# A nanobody against a DUF1476 domain-containing protein

The target was a DUF1476 domain-containing protein from Hyphomicrobiales.

Target sequence: MTTFDKREEAFEKQFVMDEELKFKAAARRNRLLGLWAAERLGLAGTEADSYARQVVVAEFDEGGDNAVVAKVNGDLAAKGVNPGEEEIRARMDELMAKAVAQVKAGL

Starting nanobody, numbered sequentially along the chain: DVQLVESGGGVVQPGGSLRLSCVASGYIVRYLIVGWYRQAPGKEREKVAHIDIDDYTEYADSAKGRFTISRDESKNTVYLQMNSLRPEDTAAYYCRAYILSRGEHYWGQGTLVTVSS

All structures and binding changes here were computed predictions, and none was measured.

## CDR1 and its neighbouring loops

With Tyr31→His in CDR1, the binder was predicted to outbind the starting sequence. Like the tyrosine, histidine lay against the target's Glu20 and Phe23, but it added a hydrogen bond to Glu20. The smaller polar ring may have suited this partly acidic patch, although binder Tyr27 and Ile28 lost packing against the target's Phe15, Val16 and Glu19. This mutant became the parent sequence, the base for further mutations.

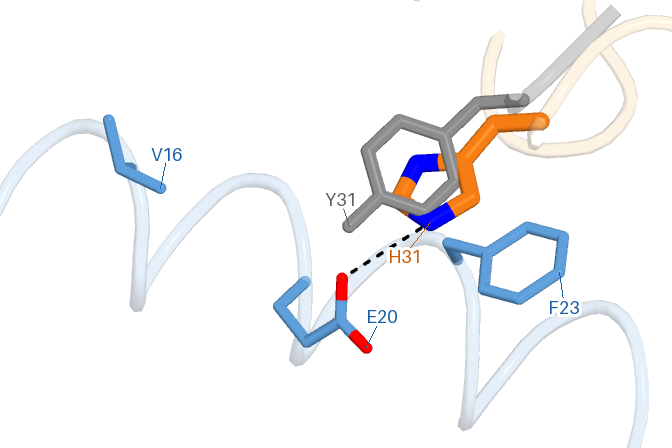
Tyr31→His beside target Val16, Glu20 and Phe23, with the old side chain gray, the new one orange and target residues blue. Each close-up shows one of several predicted models, with close polar atoms joined by dashes; only those that persist from model to model count as bonds in the text.

For the mutant combining Arg30→Ile in CDR1 and Leu100→Tyr in CDR3, the computed result was a large loss in binding relative to the parent sequence. Binder Arg30 had made no lasting contact, whereas Leu100 had rested on the target's Ala26 and Ala27. The mutant could not be placed reliably. Tyrosine may have fitted that nonpolar surface poorly, but either mutation could have contributed.

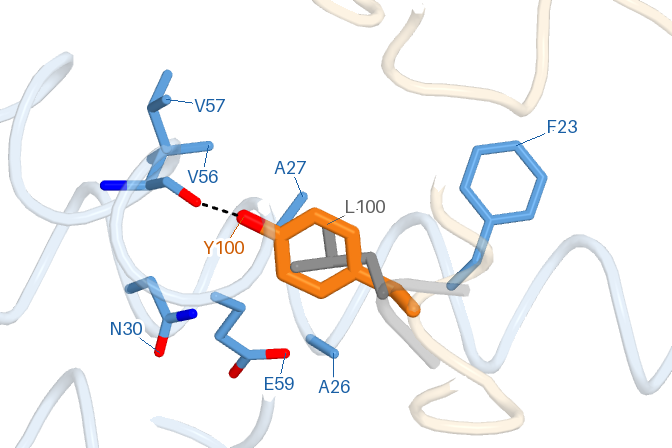
Leu100→Tyr near target Phe23, Ala26 and Ala27.

With Tyr27→Ser and Gly35→Trp in CDR1, the binder was expected to bind far less tightly. Binder Tyr27 had only grazed the target's Glu19, and Gly35 its Phe60. No dependable binding arrangement emerged. Tryptophan in place of glycine could have crowded Phe60 or the nanobody itself, though its effect was not separated from the serine's.

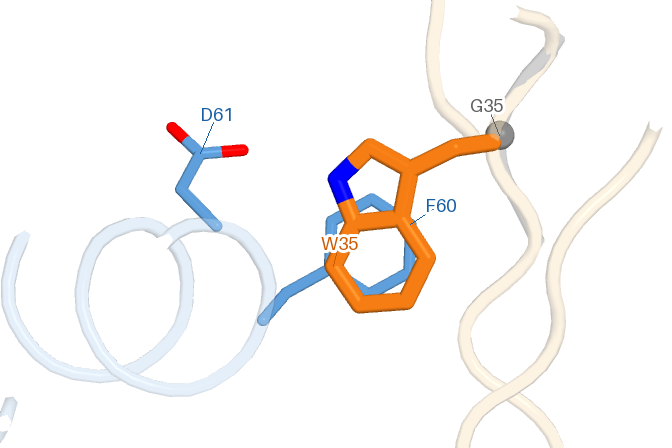
Gly35→Trp, overlaid on the parent's pose, near target Phe60 and Asp61.

Introducing Ile53→Phe in CDR2 and Ser101→Ala in CDR3 gave an improvement in predicted binding. Binder Phe53 kept isoleucine's contacts with the target's Phe23 and Ala27, while Ala101 retained the contact with target Lys22 and also reached Phe23. Both mutations plausibly improved the nonpolar cover around that exposed ring, and neither could be credited alone. Both were carried forward into the new parent sequence.

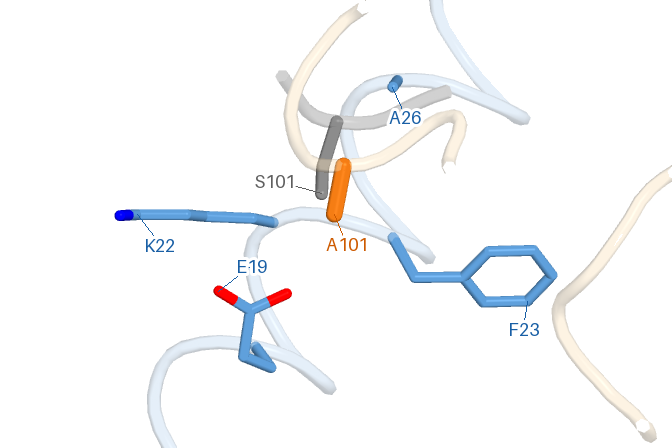
Ser101→Ala beside target Glu19, Lys22, Phe23 and Ala26.

## CDR3 and CDR2 along the target's helices

With Leu100→Ser in place, the binder was predicted to underperform the parent sequence by a wide margin. Leucine had been nestled against the target's Phe23, Ala26 and Ala27, and the serine mutant had no convincing position on the target. A short polar side chain probably left this hydrophobic patch unfilled.

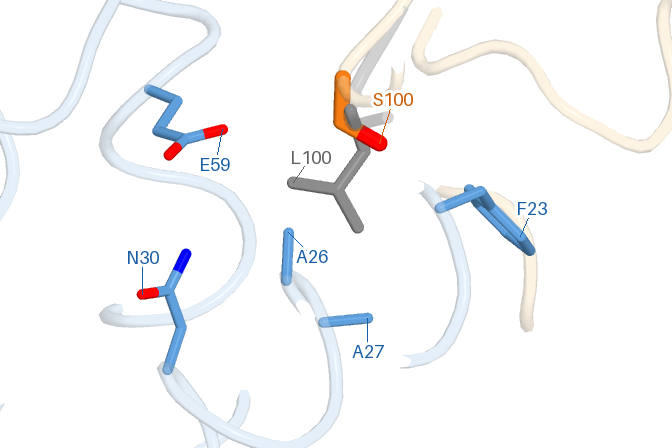
Leu100→Ser near target Phe23, Ala26 and Ala27.

For the Tyr56→Asp mutant in CDR2, the modelled result was a loss in binding. Aspartate preserved tyrosine's contact with the target's Arg53 and added a salt bridge to it, while binder His31 lost its hydrogen bond to target Glu20. An exposed charge pair, competing with water, may have been worth less than the broad surface of a ring.

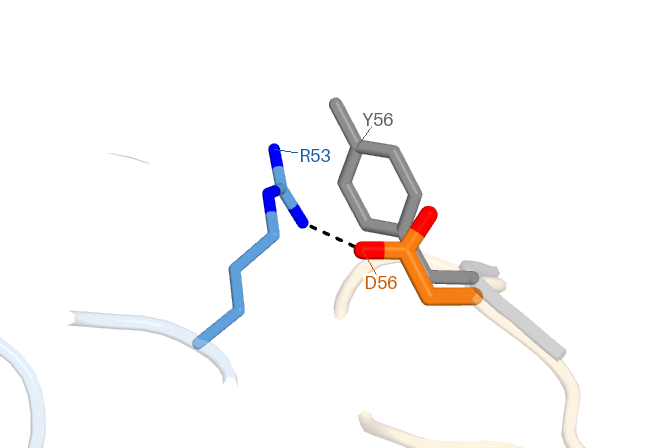
Tyr56→Asp beside target Arg53.

With Leu100→Trp, the binder was expected to bind much less tightly. The mutant's placement was too uncertain to show what replaced leucine's contacts with target Phe23, Ala26 and Ala27. Hydrophobicity alone was evidently insufficient, and the rigid indole was probably too large for the site.

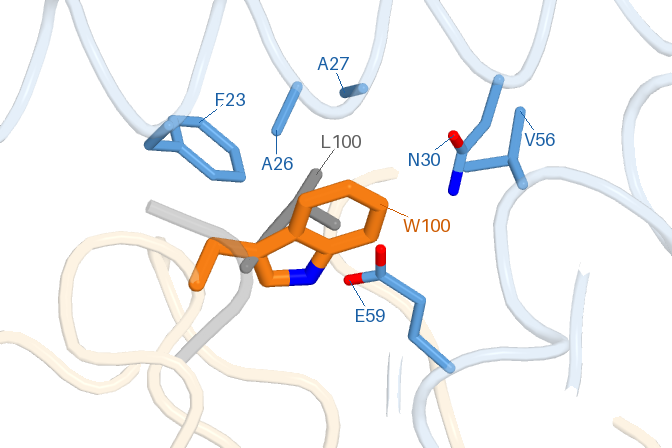
Leu100→Trp near target Phe23, Ala26, Ala27 and Val56.

Introducing Tyr27→Asn and Leu100→Phe brought a decline in predicted binding. Binder Asn27 gave up the hydrogen bond and packing that tyrosine made with target Glu19 in this parent. Phe100 kept leucine's partners and extended to the target's Val56 and Glu59. The surroundings shifted too: binder Arg30 gained a salt bridge to target Glu20, while binder Phe53 left target Ala27 and binder His105 lost its hydrogen bond to the target's Phe60 backbone. This mutant could not divide the cost between its mutations.

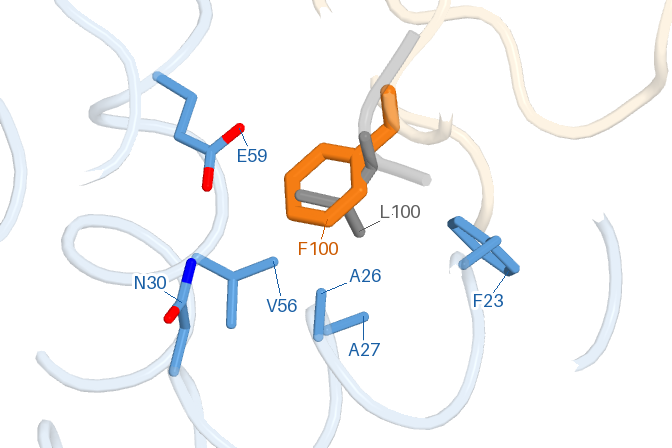
Leu100→Phe among target Phe23, Ala26, Ala27, Val56 and Glu59.

With Tyr98→Phe in CDR3, the binder appeared in the prediction to underperform the parent sequence. The ring still lay against the target's Glu59 and Phe60, but the hydrogen bond to Glu59 disappeared with the hydroxyl. Since little else changed, that bond likely mattered.

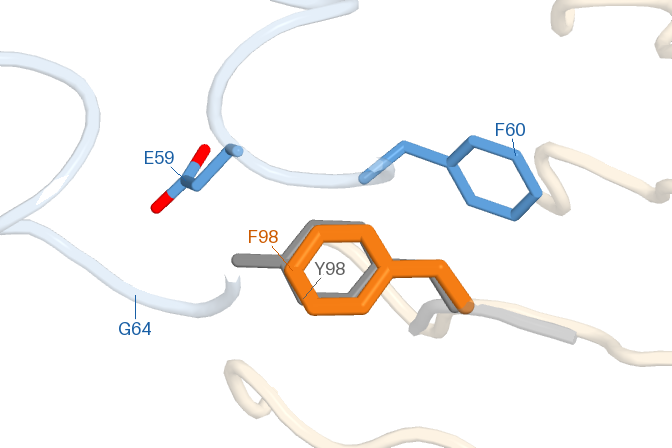
Tyr98→Phe beside target Glu59, Phe60 and Gly64.

For the Tyr98→Lys mutant, the computed result was a large loss in binding, with no trustworthy bound structure. Lysine might in principle have paired with the target's Glu59, but it offered no flat ring to set against target Phe60. Together, these substitutions suggested that tyrosine's ring and hydroxyl each contributed.

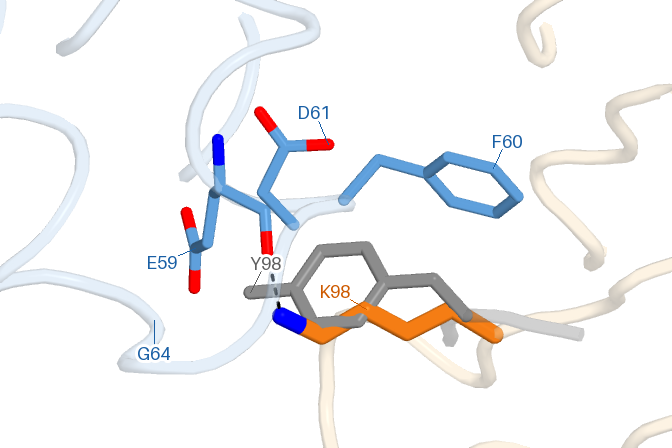
Tyr98→Lys near target Glu59, Phe60 and Asp61.

With Tyr56→Gly and Arg102→Pro, the binder was expected to bind far less tightly. The mutations removed the CDR2 ring that had lain on target Arg53 and the CDR3 charge that had formed a salt bridge with target Glu19. Both could also have altered loop shape. No reliable complex was obtained, and their effects remained entangled.

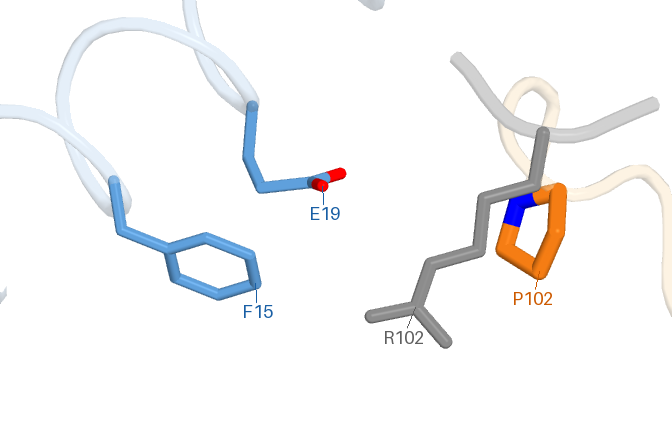
Arg102→Pro near target Phe15 and Glu19.

Introducing Leu100→Phe alone produced a decline in predicted binding. The ring again added target Val56 and Glu59 to leucine's contacts with Phe23, Ala26 and Ala27, while binder His31 lost its hydrogen bond to target Glu20. Touching more of the target did not help, perhaps because the flat ring fitted less comfortably than branched leucine.

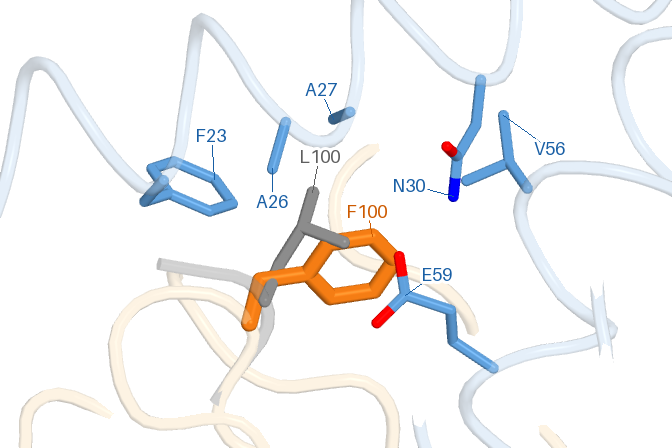
Leu100→Phe as a single mutation, among target Phe23, Ala26, Ala27, Val56 and Glu59.

With Glu58→Arg in CDR2 and Leu100→Lys in place, the binder was predicted to fall far short of the parent sequence, and its position was unresolved. Binder Glu58 had only brushed target Val57, while Leu100 had covered target Phe23, Ala26 and Ala27. Placing a charge on that nonpolar patch was the likelier problem, although the arginine was not tested separately.

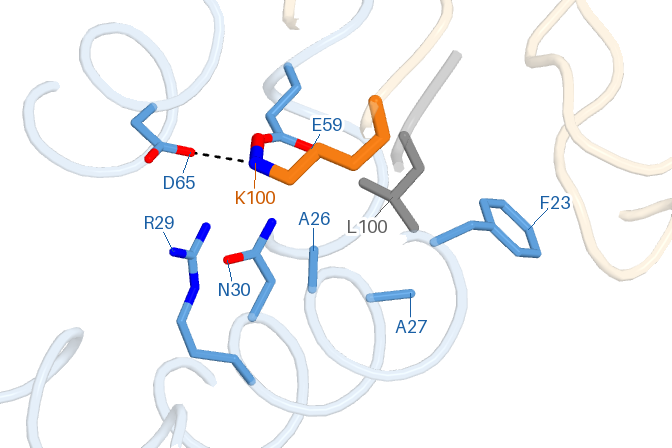
Leu100→Lys near target Phe23, Ala26, Ala27 and Glu59.

## Around the target's Arg53, Phe60 and Glu19

For the mutant combining Val34→Leu in CDR1 and His50→Asn in CDR2, the modelled result was a gain in binding over the parent sequence. Binder residue 34 hardly met target Phe60 in either form. Asn50 stayed against Phe60 but gave up histidine's contact with target Val57. Binder Ile33 now reached Val57, and framework Lys47 reached Phe60, so the smaller residue 50 may have let its neighbours settle closer. Binder His31 traded its hydrogen bond to target Glu20 for packing. The mutations were not separated, and both entered the parent sequence.

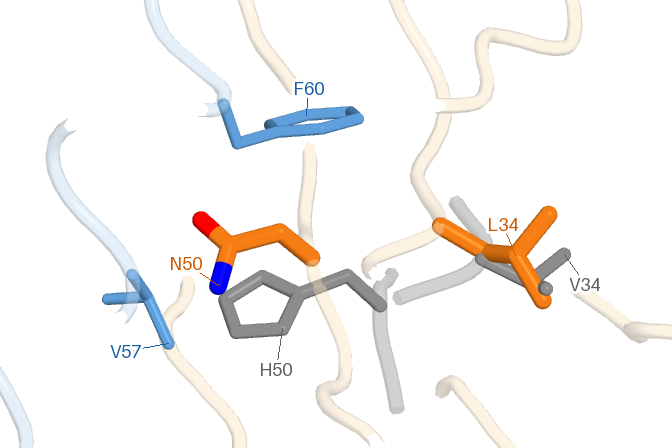
His50→Asn and Val34→Leu near target Val57 and Phe60.

With Tyr56→Phe and Arg102→Pro, the binder was expected to bind much less tightly. Binder Phe56 preserved tyrosine's contacts with the target's Arg53, Gln54 and Val57. Pro102, however, lost the salt bridge to target Glu19 and made no stable contact, and neighbouring Ala101 also came away from Glu19. A new backbone hydrogen bond between binder Asp54 and target Arg53 did not compensate. The contacts pointed to proline as the main cause.

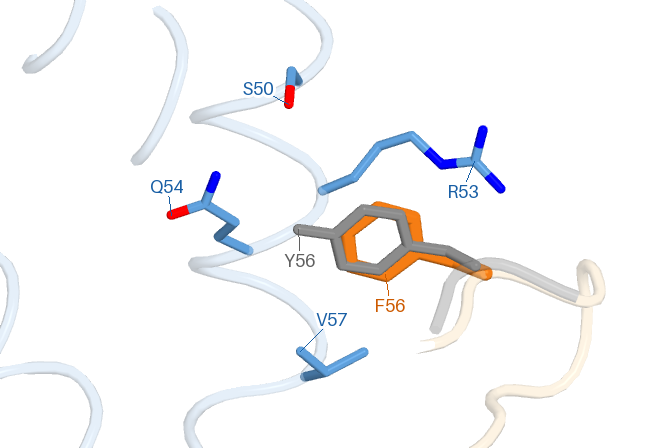
Tyr56→Phe beside target Arg53, Gln54 and Val57.

Introducing Asp52→Gln and Tyr56→Asn in CDR2 led to a steep decline in predicted binding. Binder Asp52 had leaned on target Val57, and Tyr56 had spanned target Arg53, Gln54 and Val57. The mutant could not be positioned with confidence. Losing the ring or lengthening residue 52 could each have spoiled the fit along this helix.

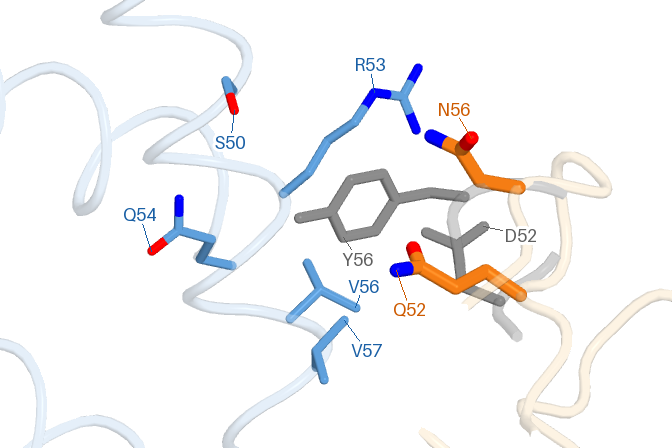
Tyr56→Asn and Asp52→Gln near target Arg53, Gln54 and Val57.

With Arg102→Tyr in place, the binder was predicted to underperform the parent sequence badly. Tyrosine hydrogen-bonded to target Glu19 and lay against Glu19 and Lys22, but the salt bridge was gone. Binder Ala101 lost target Glu19 and Phe23, and binder Ile33 lost target Val57, although binder His31 regained its hydrogen bond to target Glu20. Together with the proline mutants, this suggested that arginine's positive charge was important here.

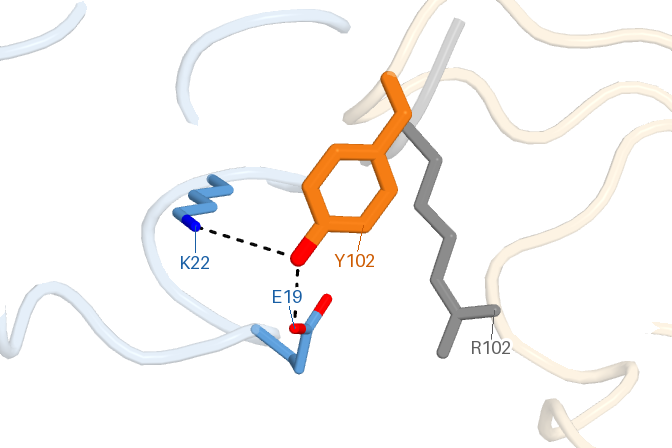
Arg102→Tyr beside target Glu19 and Lys22.

For the Asn50→Tyr and Tyr56→Leu mutant, the computed result was a large loss in binding, and no credible arrangement was found. Binder Asn50 had sat against target Phe60, where a bulky tyrosine may have lacked room. Leucine may also have covered target Arg53, Gln54 and Val57 less well than a ring did. Either could have been responsible.

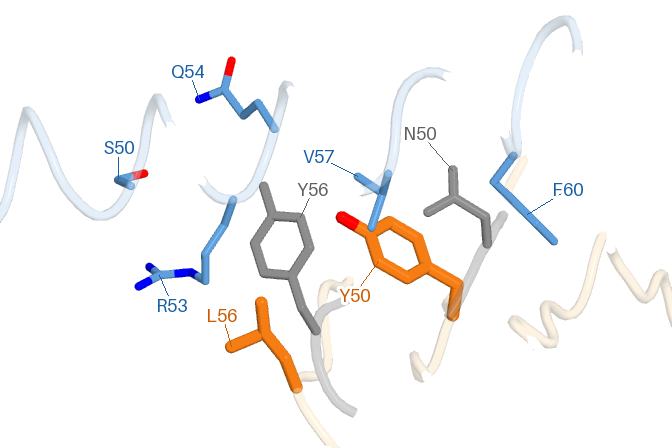
Tyr56→Leu and Asn50→Tyr near target Arg53, Gln54, Val57 and Phe60.

With His31→Tyr and Tyr56→Phe, the binder was expected to bind about as tightly as the parent sequence. Binder Tyr31 kept the contacts with target Glu20 and Phe23, and Phe56 those with target Arg53, Gln54 and Val57, while binder Arg96 lost packing against target Glu62. Unless the mutations offset each other, the hydroxyl at 56 was dispensable and histidine no longer held an advantage at 31. This also supported proline as the cause of the Phe56/Pro102 mutant's loss. The parent sequence was retained.

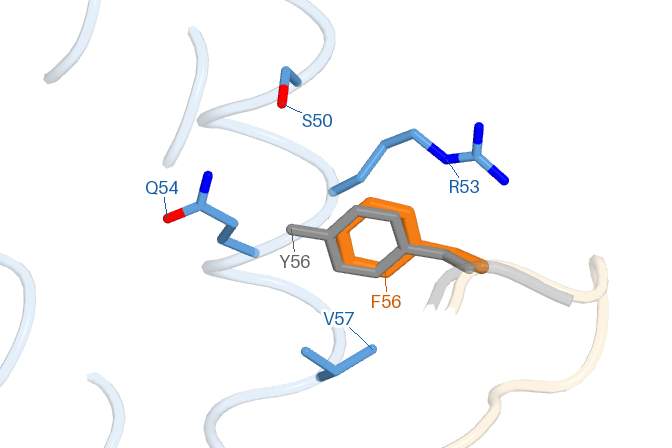
Tyr56→Phe, in the mutant also carrying His31→Tyr, beside target Arg53, Gln54 and Val57.

## The whole interface

The best design carried Tyr31→His, Val34→Leu, His50→Asn, Ile53→Phe and Ser101→Ala. It was predicted to bind far better than the starting nanobody, with moderate confidence in the modelled interface.

Final sequence: DVQLVESGGGVVQPGGSLRLSCVASGYIVRHLILGWYRQAPGKEREKVANIDFDDYTEYADSAKGRFTISRDESKNTVYLQMNSLRPEDTAAYYCRAYILARGEHYWGQGTLVTVSS

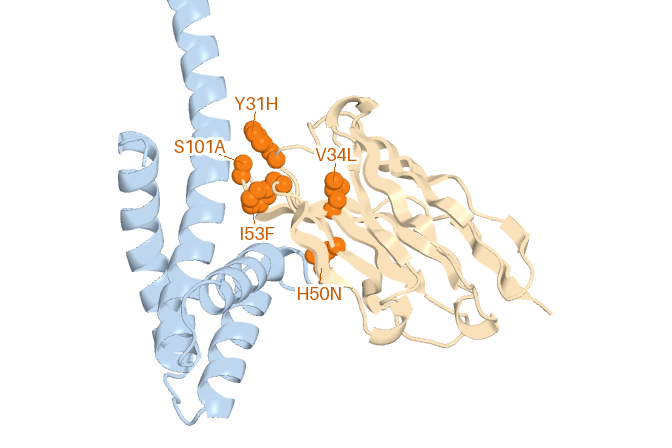
The final complex, with the target pale blue, the binder pale orange and side chains that differ from the start as orange spheres.

The predictions favored close nonpolar cover of the target's Phe23 and Phe60, bordered by polar partners for its acidic residues. Around Phe23, Ala26 and Ala27, binder position 100 did best with leucine: serine, tryptophan and phenylalanine each lowered predicted binding, as did the pairs containing tyrosine or lysine. Binder Phe53 and Ala101 were favored together, and position 31 accepted histidine or tyrosine.

Around the target's Phe60, the predictions favored binder Tyr98 for both its ring and its hydrogen bond to target Glu59, and a compact Asn50 paired with Leu34. Binder Ile33, Tyr37, Lys47 and Arg96 also enclosed Phe60, with Lys47 and Arg96 forming salt bridges to target Asp61 and Glu62, though none of these was varied. At the edges, an aromatic ring at binder position 56 suited the target's Arg53, Gln54 and Val57, and binder Arg102 was the preferred partner for target Glu19.

The predictions argued against resizing Leu100, removing the ring at 56 or 98, removing the charge at 102 and, less certainly, adding bulk at 35 or 50. New contacts did not make up for giving up these features.